User: Which surface of pyrrolidone-carboxylate peptidase from Bacillota does this minibinder cover?

Target: MKILVTGFDPFAGAQQNPAWEAVSRLPQQLGRATIVSLQVPTIFNRSAAIVHAAIQRERPDVVVSVGQAGGRSALSLERVAINLDDARIADNAGQAPHDQPIQLAGATAYFTQLPVKAMRTAIRQAGVPAQLSTTAGIFVCNHLMYQVQYQRATEFSTLKAGFIHIPYLPSQVVDRPGVPSLALTEAVKGLTAALSVL

Starting binder: GEFEILLKRNMKEADKLKEKFKKYIKDYEKIENNEDLREDLEELKELKEEIEKMSKNGNYNIEFFEYLAKFIATAEYIIEELKR

Here is the predicted structure of the unmutated complex.
Amino acid sequence: MKILVTGFDPFAGAQQNPAWEAVSRLPQQLGRATIVSLQVPTIFNRSAAIVHAAIQRERPDVVVSVGQAGGRSALSLERVAINLDDARIADNAGQAPHDQPIQLAGATAYFTQLPVKAMRTAIRQAGVPAQLSTTAGIFVCNHLMYQVQYQRATEFSTLKAGFIHIPYLPSQVVDRPGVPSLALTEAVKGLTAALSVL
Amino acid sequence: GEFEILLKRNMKEADKLKEKFKKYIKDYEKIENNEDLREDLEELKELKEEIEKMSKNGNYNIEFFEYLAKFIATAEYIIEELKR
Repeated sequence: MKILVTGFDPFAGAQQNPAWEAVSRLPQQLGRATIVSLQVPTIFNRSAAIVHAAIQRERPDVVVSVGQAGGRSALSLERVAINLDDARIADNAGQAPHDQPIQLAGATAYFTQLPVKAMRTAIRQAGVPAQLSTTAGIFVCNHLMYQVQYQRATEFSTLKAGFIHIPYLPSQVVDRPGVPSLALTEAVKGLTAALSVL
Repeated sequence: GEFEILLKRNMKEADKLKEKFKKYIKDYEKIENNEDLREDLEELKELKEEIEKMSKNGNYNIEFFEYLAKFIATAEYIIEELKR
């Protein structure tokens, strides 16, 4: 089994993205699974094109995309991606689409193929907080999740795909009391546990 | 515009899924014996209620689109699980 795991680069003036920090620390081998890690730009459409090329090159069985969700205290296993971009801030290329369908010819939404309930159990058993989520947002994270699902549906019928959000790192919120965070070692441990279910 | 075109298409799709769903819901034993599926059905019911509320108030905005999209995806997932 080959798993392609993607993590977004830093965005909105941040020095780090917990997604890439965690993904870059995953083992290259997990049981029988080979892990291929890929950093993707926080850029509408371009992120999807880079993942598309990686799927063609690597021929993975599963794609797990990882992004940051500030304000959450747990790893979030996303259930659904919706066909809408509505950005409150610009991406790393200055784009801020509003009320824009991602794929006009695509489905309204795609449900994850990841075993999210089993993953939640595995993460929690490893001592890391985990939850299911039905809101991946309407920024680049939802956009990438949707685009990979569209690629699966139209080009890669045996591919399984989904998305995991992780909280801020403590270093990102040292001056913001009350904003939840998760230590990087815990995020890596939780993500590893989730991947072990595949 | 494109948003409105997609929204109208999604409303028609949701109507088809509601009719299709009635066919599969008759299999009470599969639903009753599957805790995960029962929870997904409760979520679907909540999504439907919110969609109807927004529709009654004429609120065909981004929030309506989000709930409609989640409803469609959840309904399709439940139907596929019931076929197994």

Model: Its helices cover strands and loops bearing the target's hydrophobic Ile82, Leu84, Pro101 and Phe111, along with polar Thr108 and Thr134 and a basic patch around Arg79 and Lys117. The structures and binding effects described here are plausible, but computed rather than measured.

User: What happens with D36W/A69E?

Model: Binder Asp36 rests against target Lys117 and hydrogen-bonds to it through the backbone, while binder Ala69 touches target Ile82. Predicted affinity falls sharply, and no reliable pose emerges. A charge beside Ile82 may be costly, but so may the bulky tryptophan.

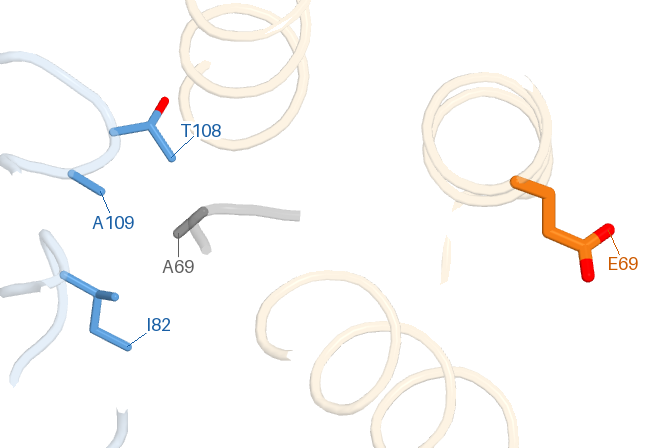
A69E overlaid on the earlier pose, with the old side chain gray, the new one orange, and target Ile82, Thr108 and Ala109 blue. In every panel, a dashed line is a polar contact in that particular model; the text counts only contacts that most of the models share.

User: And D40Y?

Model: Binder Asp40 forms salt bridges with target Arg79 and Lys117. The variant is expected to be a much weaker binder and cannot be placed with confidence. Neutral tyrosine probably fails to complement those positive charges.

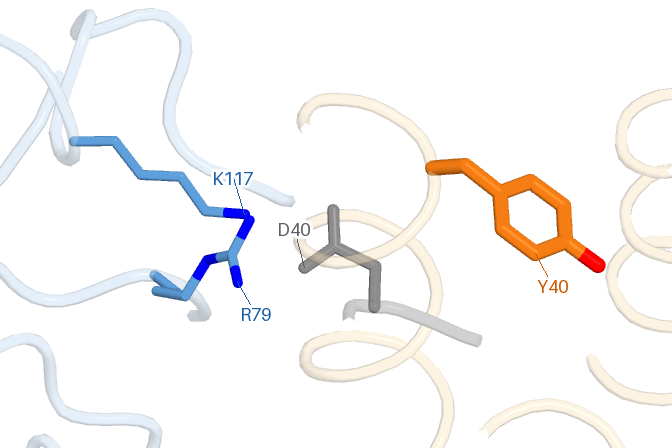
D40Y overlaid on the earlier pose, beside target Arg79 and Lys117.

User: What about I51V/K70Q?

Model: Binder Ile51 has no lasting target contact, while Lys70 lies against target Thr134 and hydrogen-bonds to its backbone. Predicted affinity rises, making this the best design so far. Gln70 keeps those interactions and Val51 stays off the interface. Binder Phe3 gains contact with target Asp99, and binder Glu43 with Thr134. Removing a positive charge near a basic patch may help, though neither substitution is tested alone.

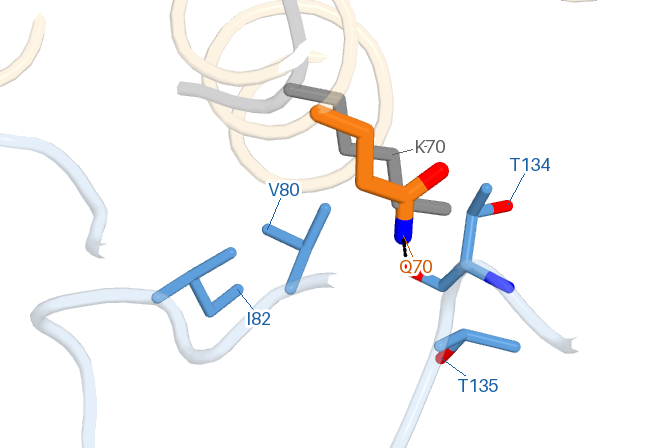
K70Q with target Val80, Ile82, Thr134 and Thr135.

User: How does A69F/Q70H fare on that design?

Model: Binder Ala69 and Gln70, in helix 4, meet target Ile82 and Thr134 respectively. The pair is far inferior by the score, with no dependable pose. Phenylalanine may not fit where alanine sits, although histidine could also be responsible.

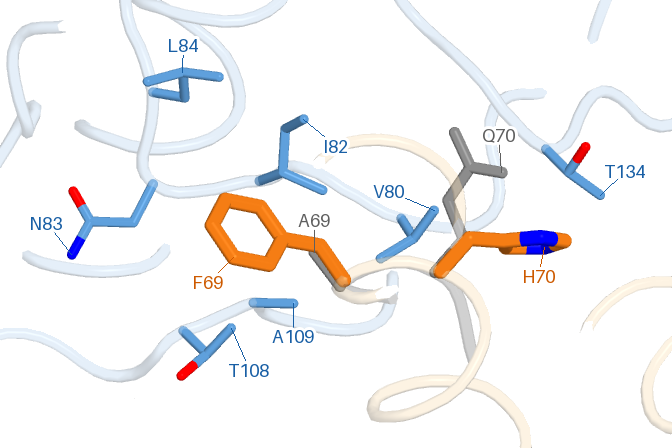
A69F/Q70H amid target residues including Ile82, Thr108 and Thr134.

User: What does D27A do?

Model: Binder Asp27 sits in a loop, without steady target contact. Predicted affinity decreases greatly, and the binder's placement becomes uncertain. The contacts do not explain this; perhaps aspartate supports the binder's own fold.

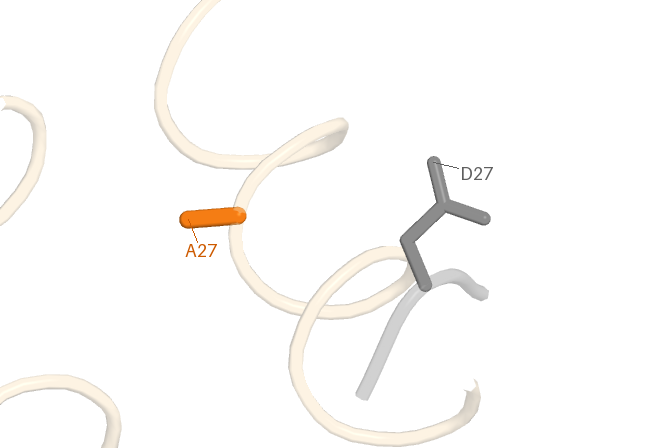
D27A overlaid on the earlier pose, with no target residue close enough to draw.

User: And Y77H?

Model: Binder Tyr77, in helix 4, leans on target Phe111. This variant is expected to be a stronger binder, so the substitution is kept. His77 still meets Phe111, while binder Arg9 loses its hydrogen bond to the backbone of target Leu104. A smaller ring may fit more easily, but the contacts offer no clear explanation.

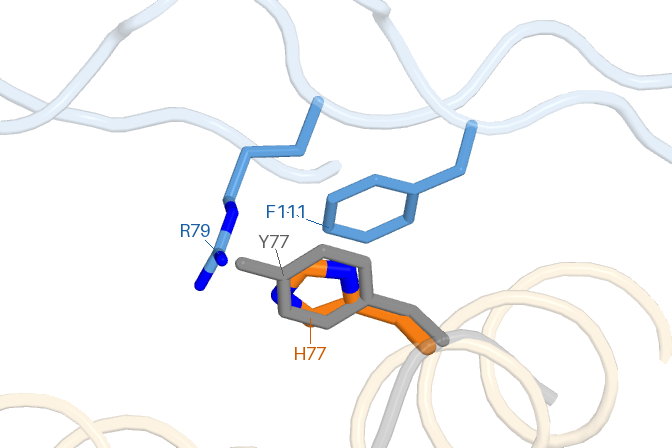
Y77H with target Arg79 and Phe111.

User: What comes of A69N/Q70I?

Model: Binder Ala69 touches target Ile82, and binder Gln70 hydrogen-bonds to target Thr134. Predicted affinity falls steeply, leaving no trustworthy pose. Asparagine brings a polar group to a hydrophobic spot and isoleucine's side chain cannot hydrogen-bond, so either could hurt.

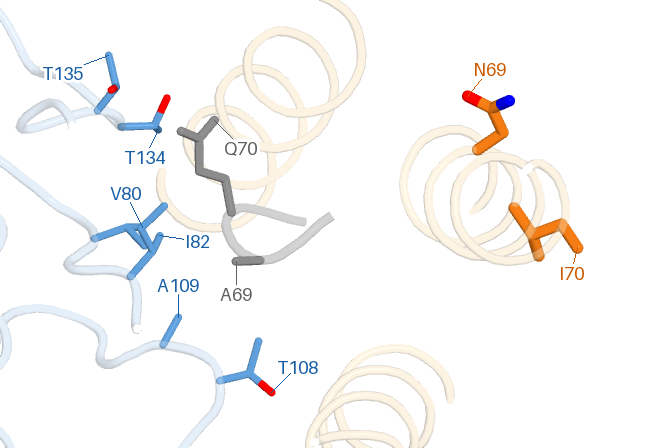
A69N/Q70I overlaid on the earlier pose, near target Val80, Ile82 and Thr134.

User: What about D27A again, now with His77 present?

Model: Binder Asp27 still makes no persistent target contact. The variant is again far inferior by the score, with its position unresolved. That fits a role within the binder's loop without proving one.

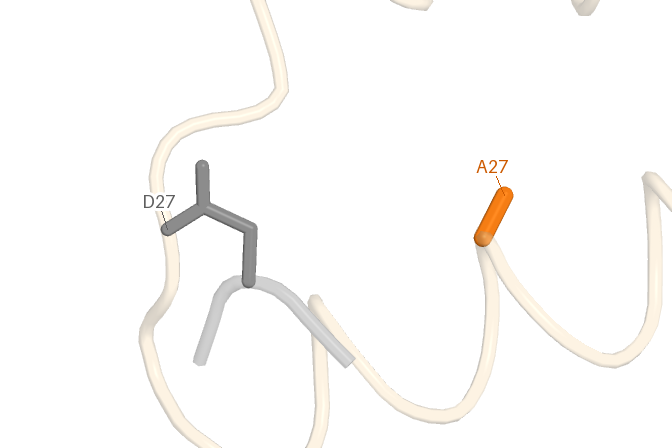
D27A superimposed on the earlier pose, too far from the target for any of its residues to appear.

User: And D36E/A73S?

Model: Binder Asp36 contacts target Lys117, and binder Ala73 sits against target Val80. Predicted affinity decreases substantially. Yet both new residues keep those contacts, and Ser73 adds a hydrogen bond to the backbone of target Phe111. Burying a hydroxyl might cost more than that bond repays, or the longer glutamate might fit poorly.

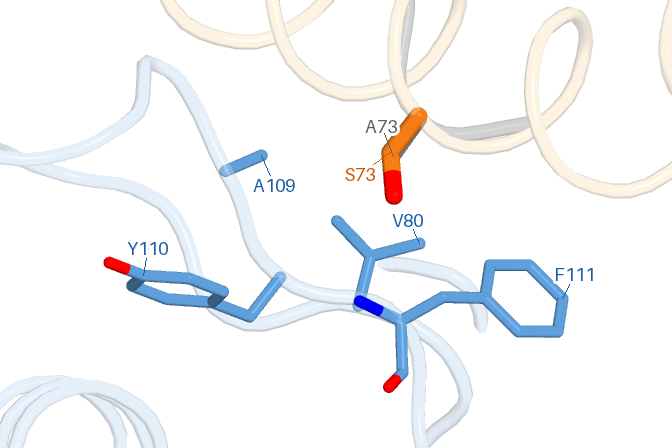
A73S with target Val80, Ala109, Tyr110 and Phe111.

User: How about E13M/D36S?

Model: Binder Glu13 hydrogen-bonds to target Thr108, and binder Asp36 lies against target Lys117. The result is expected to be a far weaker binder, with no convincing pose. Losing either acid could matter, through the bond to Thr108 or the attraction to the basic patch.

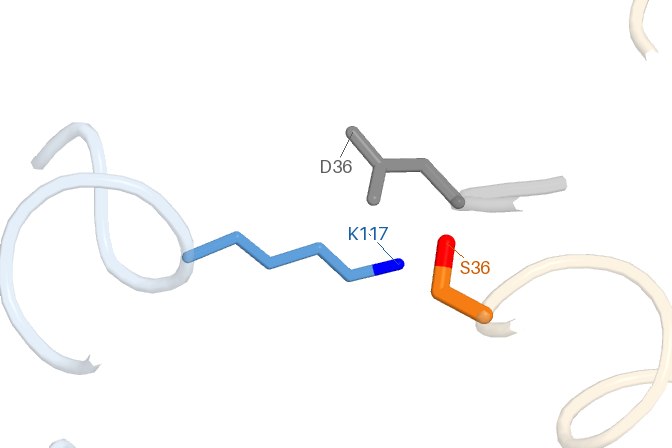
D36S overlaid on the earlier pose, beside target Lys117.

User: What happens with E39D/A69K?

Model: Binder Glu39 forms salt bridges with target Lys117 and Arg120, while binder Ala69 meets target Ile82. Predicted affinity falls a long way, and the binding arrangement is unclear. Aspartate may be too short, or lysine too large and charged for its hydrophobic neighbor.

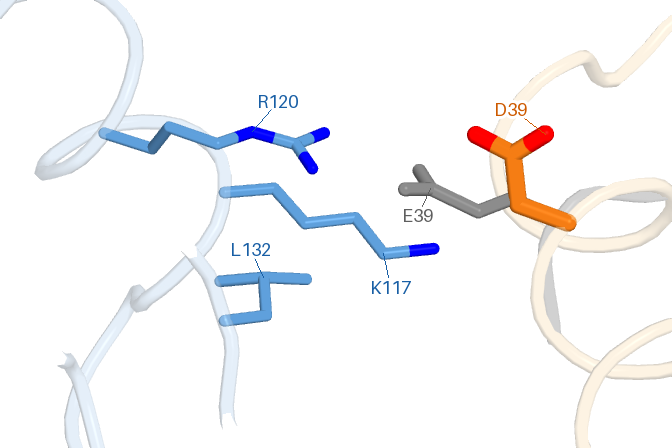
E39D overlaid on the earlier pose, with target Lys117, Arg120 and Leu132.

User: And E13G?

Model: Binder Glu13 reaches from helix 1 to hydrogen-bond with target Thr108. By the score, this trial is greatly inferior. Gly13 makes no steady target contact, so the lost bond is a likely cause, and glycine may also loosen the helix.

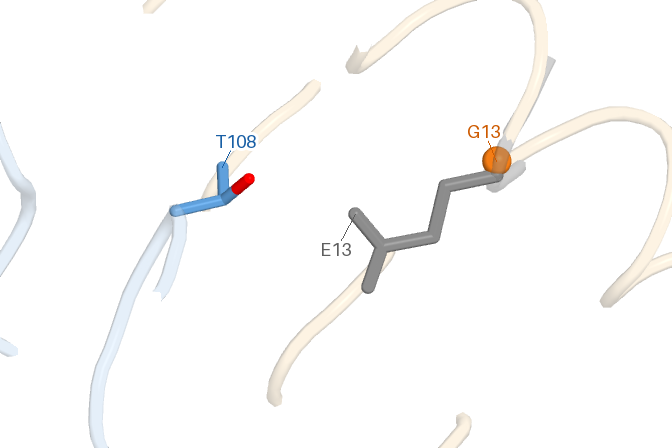
E13G beside target Thr108.

User: What does E39D/E43L do?

Model: Binder Glu39 pairs with target Lys117 and Arg120, and binder Glu43 touches and hydrogen-bonds to target Thr134. Predicted affinity decreases sharply. Asp39 only grazes Lys117, Leu43 touches Thr134 without the bond, and binder Glu2 loses contact with target Leu104. Glutamate's reach and polarity probably matter here, though the two effects cannot be separated.

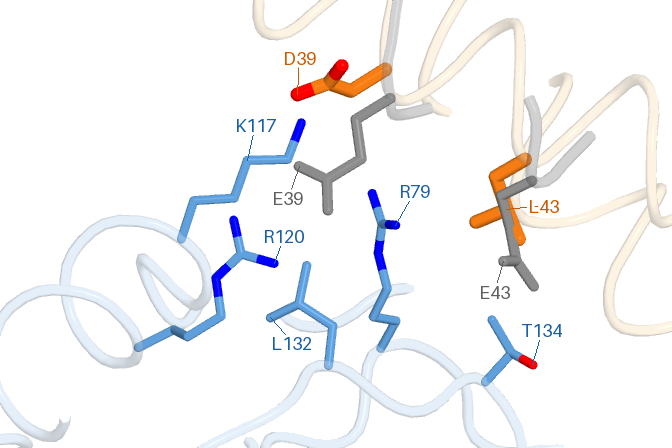
E39D/E43L with target Arg79, Lys117, Arg120 and Thr134.

User: What about R9L/H77V?

Model: Binder Arg9 brushes target Leu104 and Gly106, and binder His77 rests on target Phe111. This variant is expected to be a much weaker binder and has no reliable placement. Valine may not reach Phe111 as a ring does, but losing arginine could contribute.

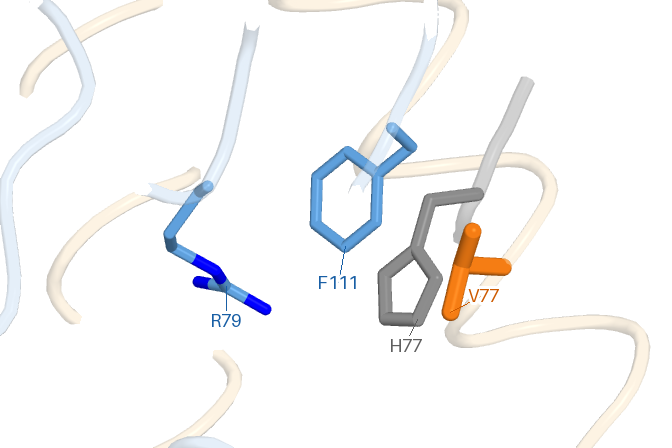
H77V overlaid on the earlier pose, near target Arg79 and Phe111.

User: And E43N?

Model: Binder Glu43, in helix 3, hydrogen-bonds to target Thr134. Predicted affinity falls, though less severely than in the preceding trial. Asn43 only skims target Arg79 and Thr134, suggesting that it lacks the length or charge for this spot.

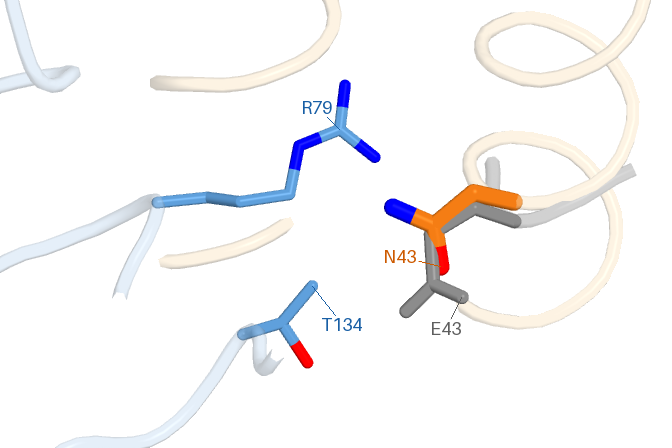
E43N with target Arg79 and Thr134.

User: How does N10A fare?

Model: Binder Asn10 touches and hydrogen-bonds to target Thr108. Predicted affinity increases, and this becomes the best design so far. Ala10 hardly reaches Thr108, but binder Glu2 gains a hydrogen bond to target Gln100, binder Arg9 regains its bond to target Leu104, and binder Phe65 meets target Ile82. Binder Gln70 loses its bond to the backbone of target Thr134. The smaller side chain may let the helices settle more favorably.

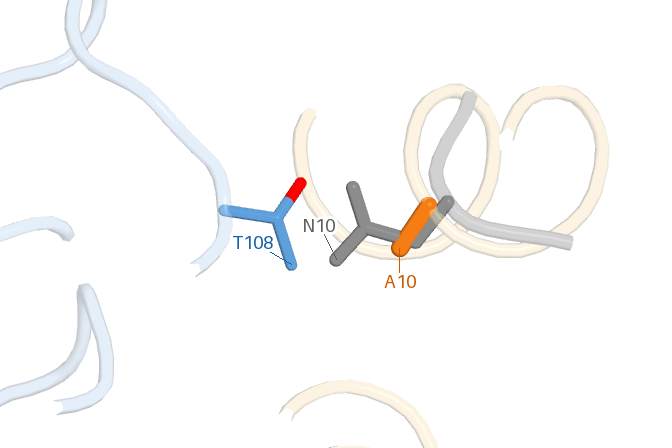
N10A beside target Thr108.

User: And E2L?

Model: Binder Glu2 hydrogen-bonds to target Gln100 and lies against Pro101 and Leu104. Predicted affinity is essentially unchanged, so Glu2 stays. Leu2 keeps the packing without the bond, and binder Gln70 loses its remaining hydrogen bonding to target Thr134. Hydrophobic contact may offset those losses.

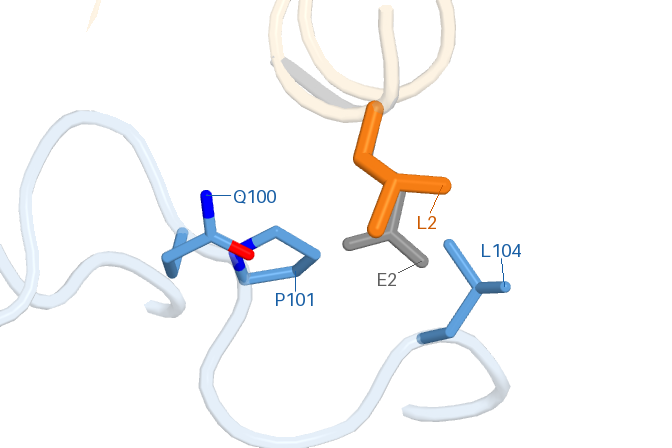
E2L with target Gln100, Pro101 and Leu104.

User: Which design is best overall?

Model: The one carrying N10A/I51V/K70Q/Y77H, which is expected to be a much stronger binder than the start and has a confidently predicted interface.

Final binder: GEFEILLKRAMKEADKLKEKFKKYIKDYEKIENNEDLREDLEELKELKEEVEKMSKNGNYNIEFFEYLAQFIATAEHIIEELKR

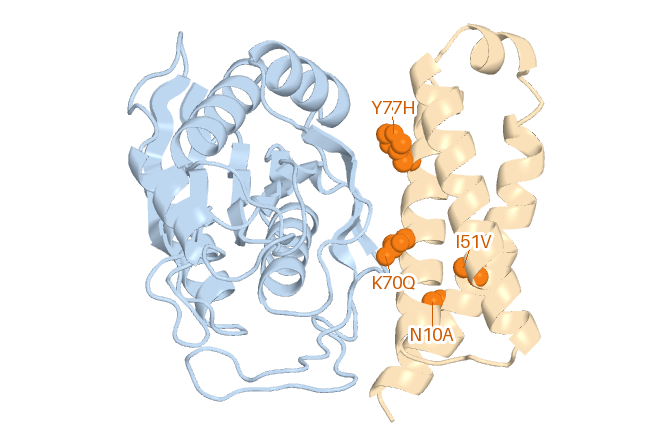
The final complex, with the target pale blue, the binder pale orange and the substituted side chains as orange spheres.

User: What does this target want from a binder?

Model: The predictions favor an acidic helix 3, with binder Asp36, Glu39 and Asp40 facing the target's Arg79, Lys117 and Arg120. They also favor long polar side chains, with binder Glu13 at target Thr108 and binder Glu43 and Gln70 at target Thr134. Hydrophobic binder residues Phe3, Leu6, Ile62 and Phe65 cover the area around target Ile82, Leu84 and Pro101, though no trial varies them.

Elsewhere on the binder, the predictions prefer alanine at 10 and histidine at 77, and accept glutamate or leucine at 2. They argue against tyrosine at 40, glycine at 13, asparagine at 43 and alanine at 27. Enlarging Ala69 or Ala73 also looks risky, though that evidence comes only from paired substitutions.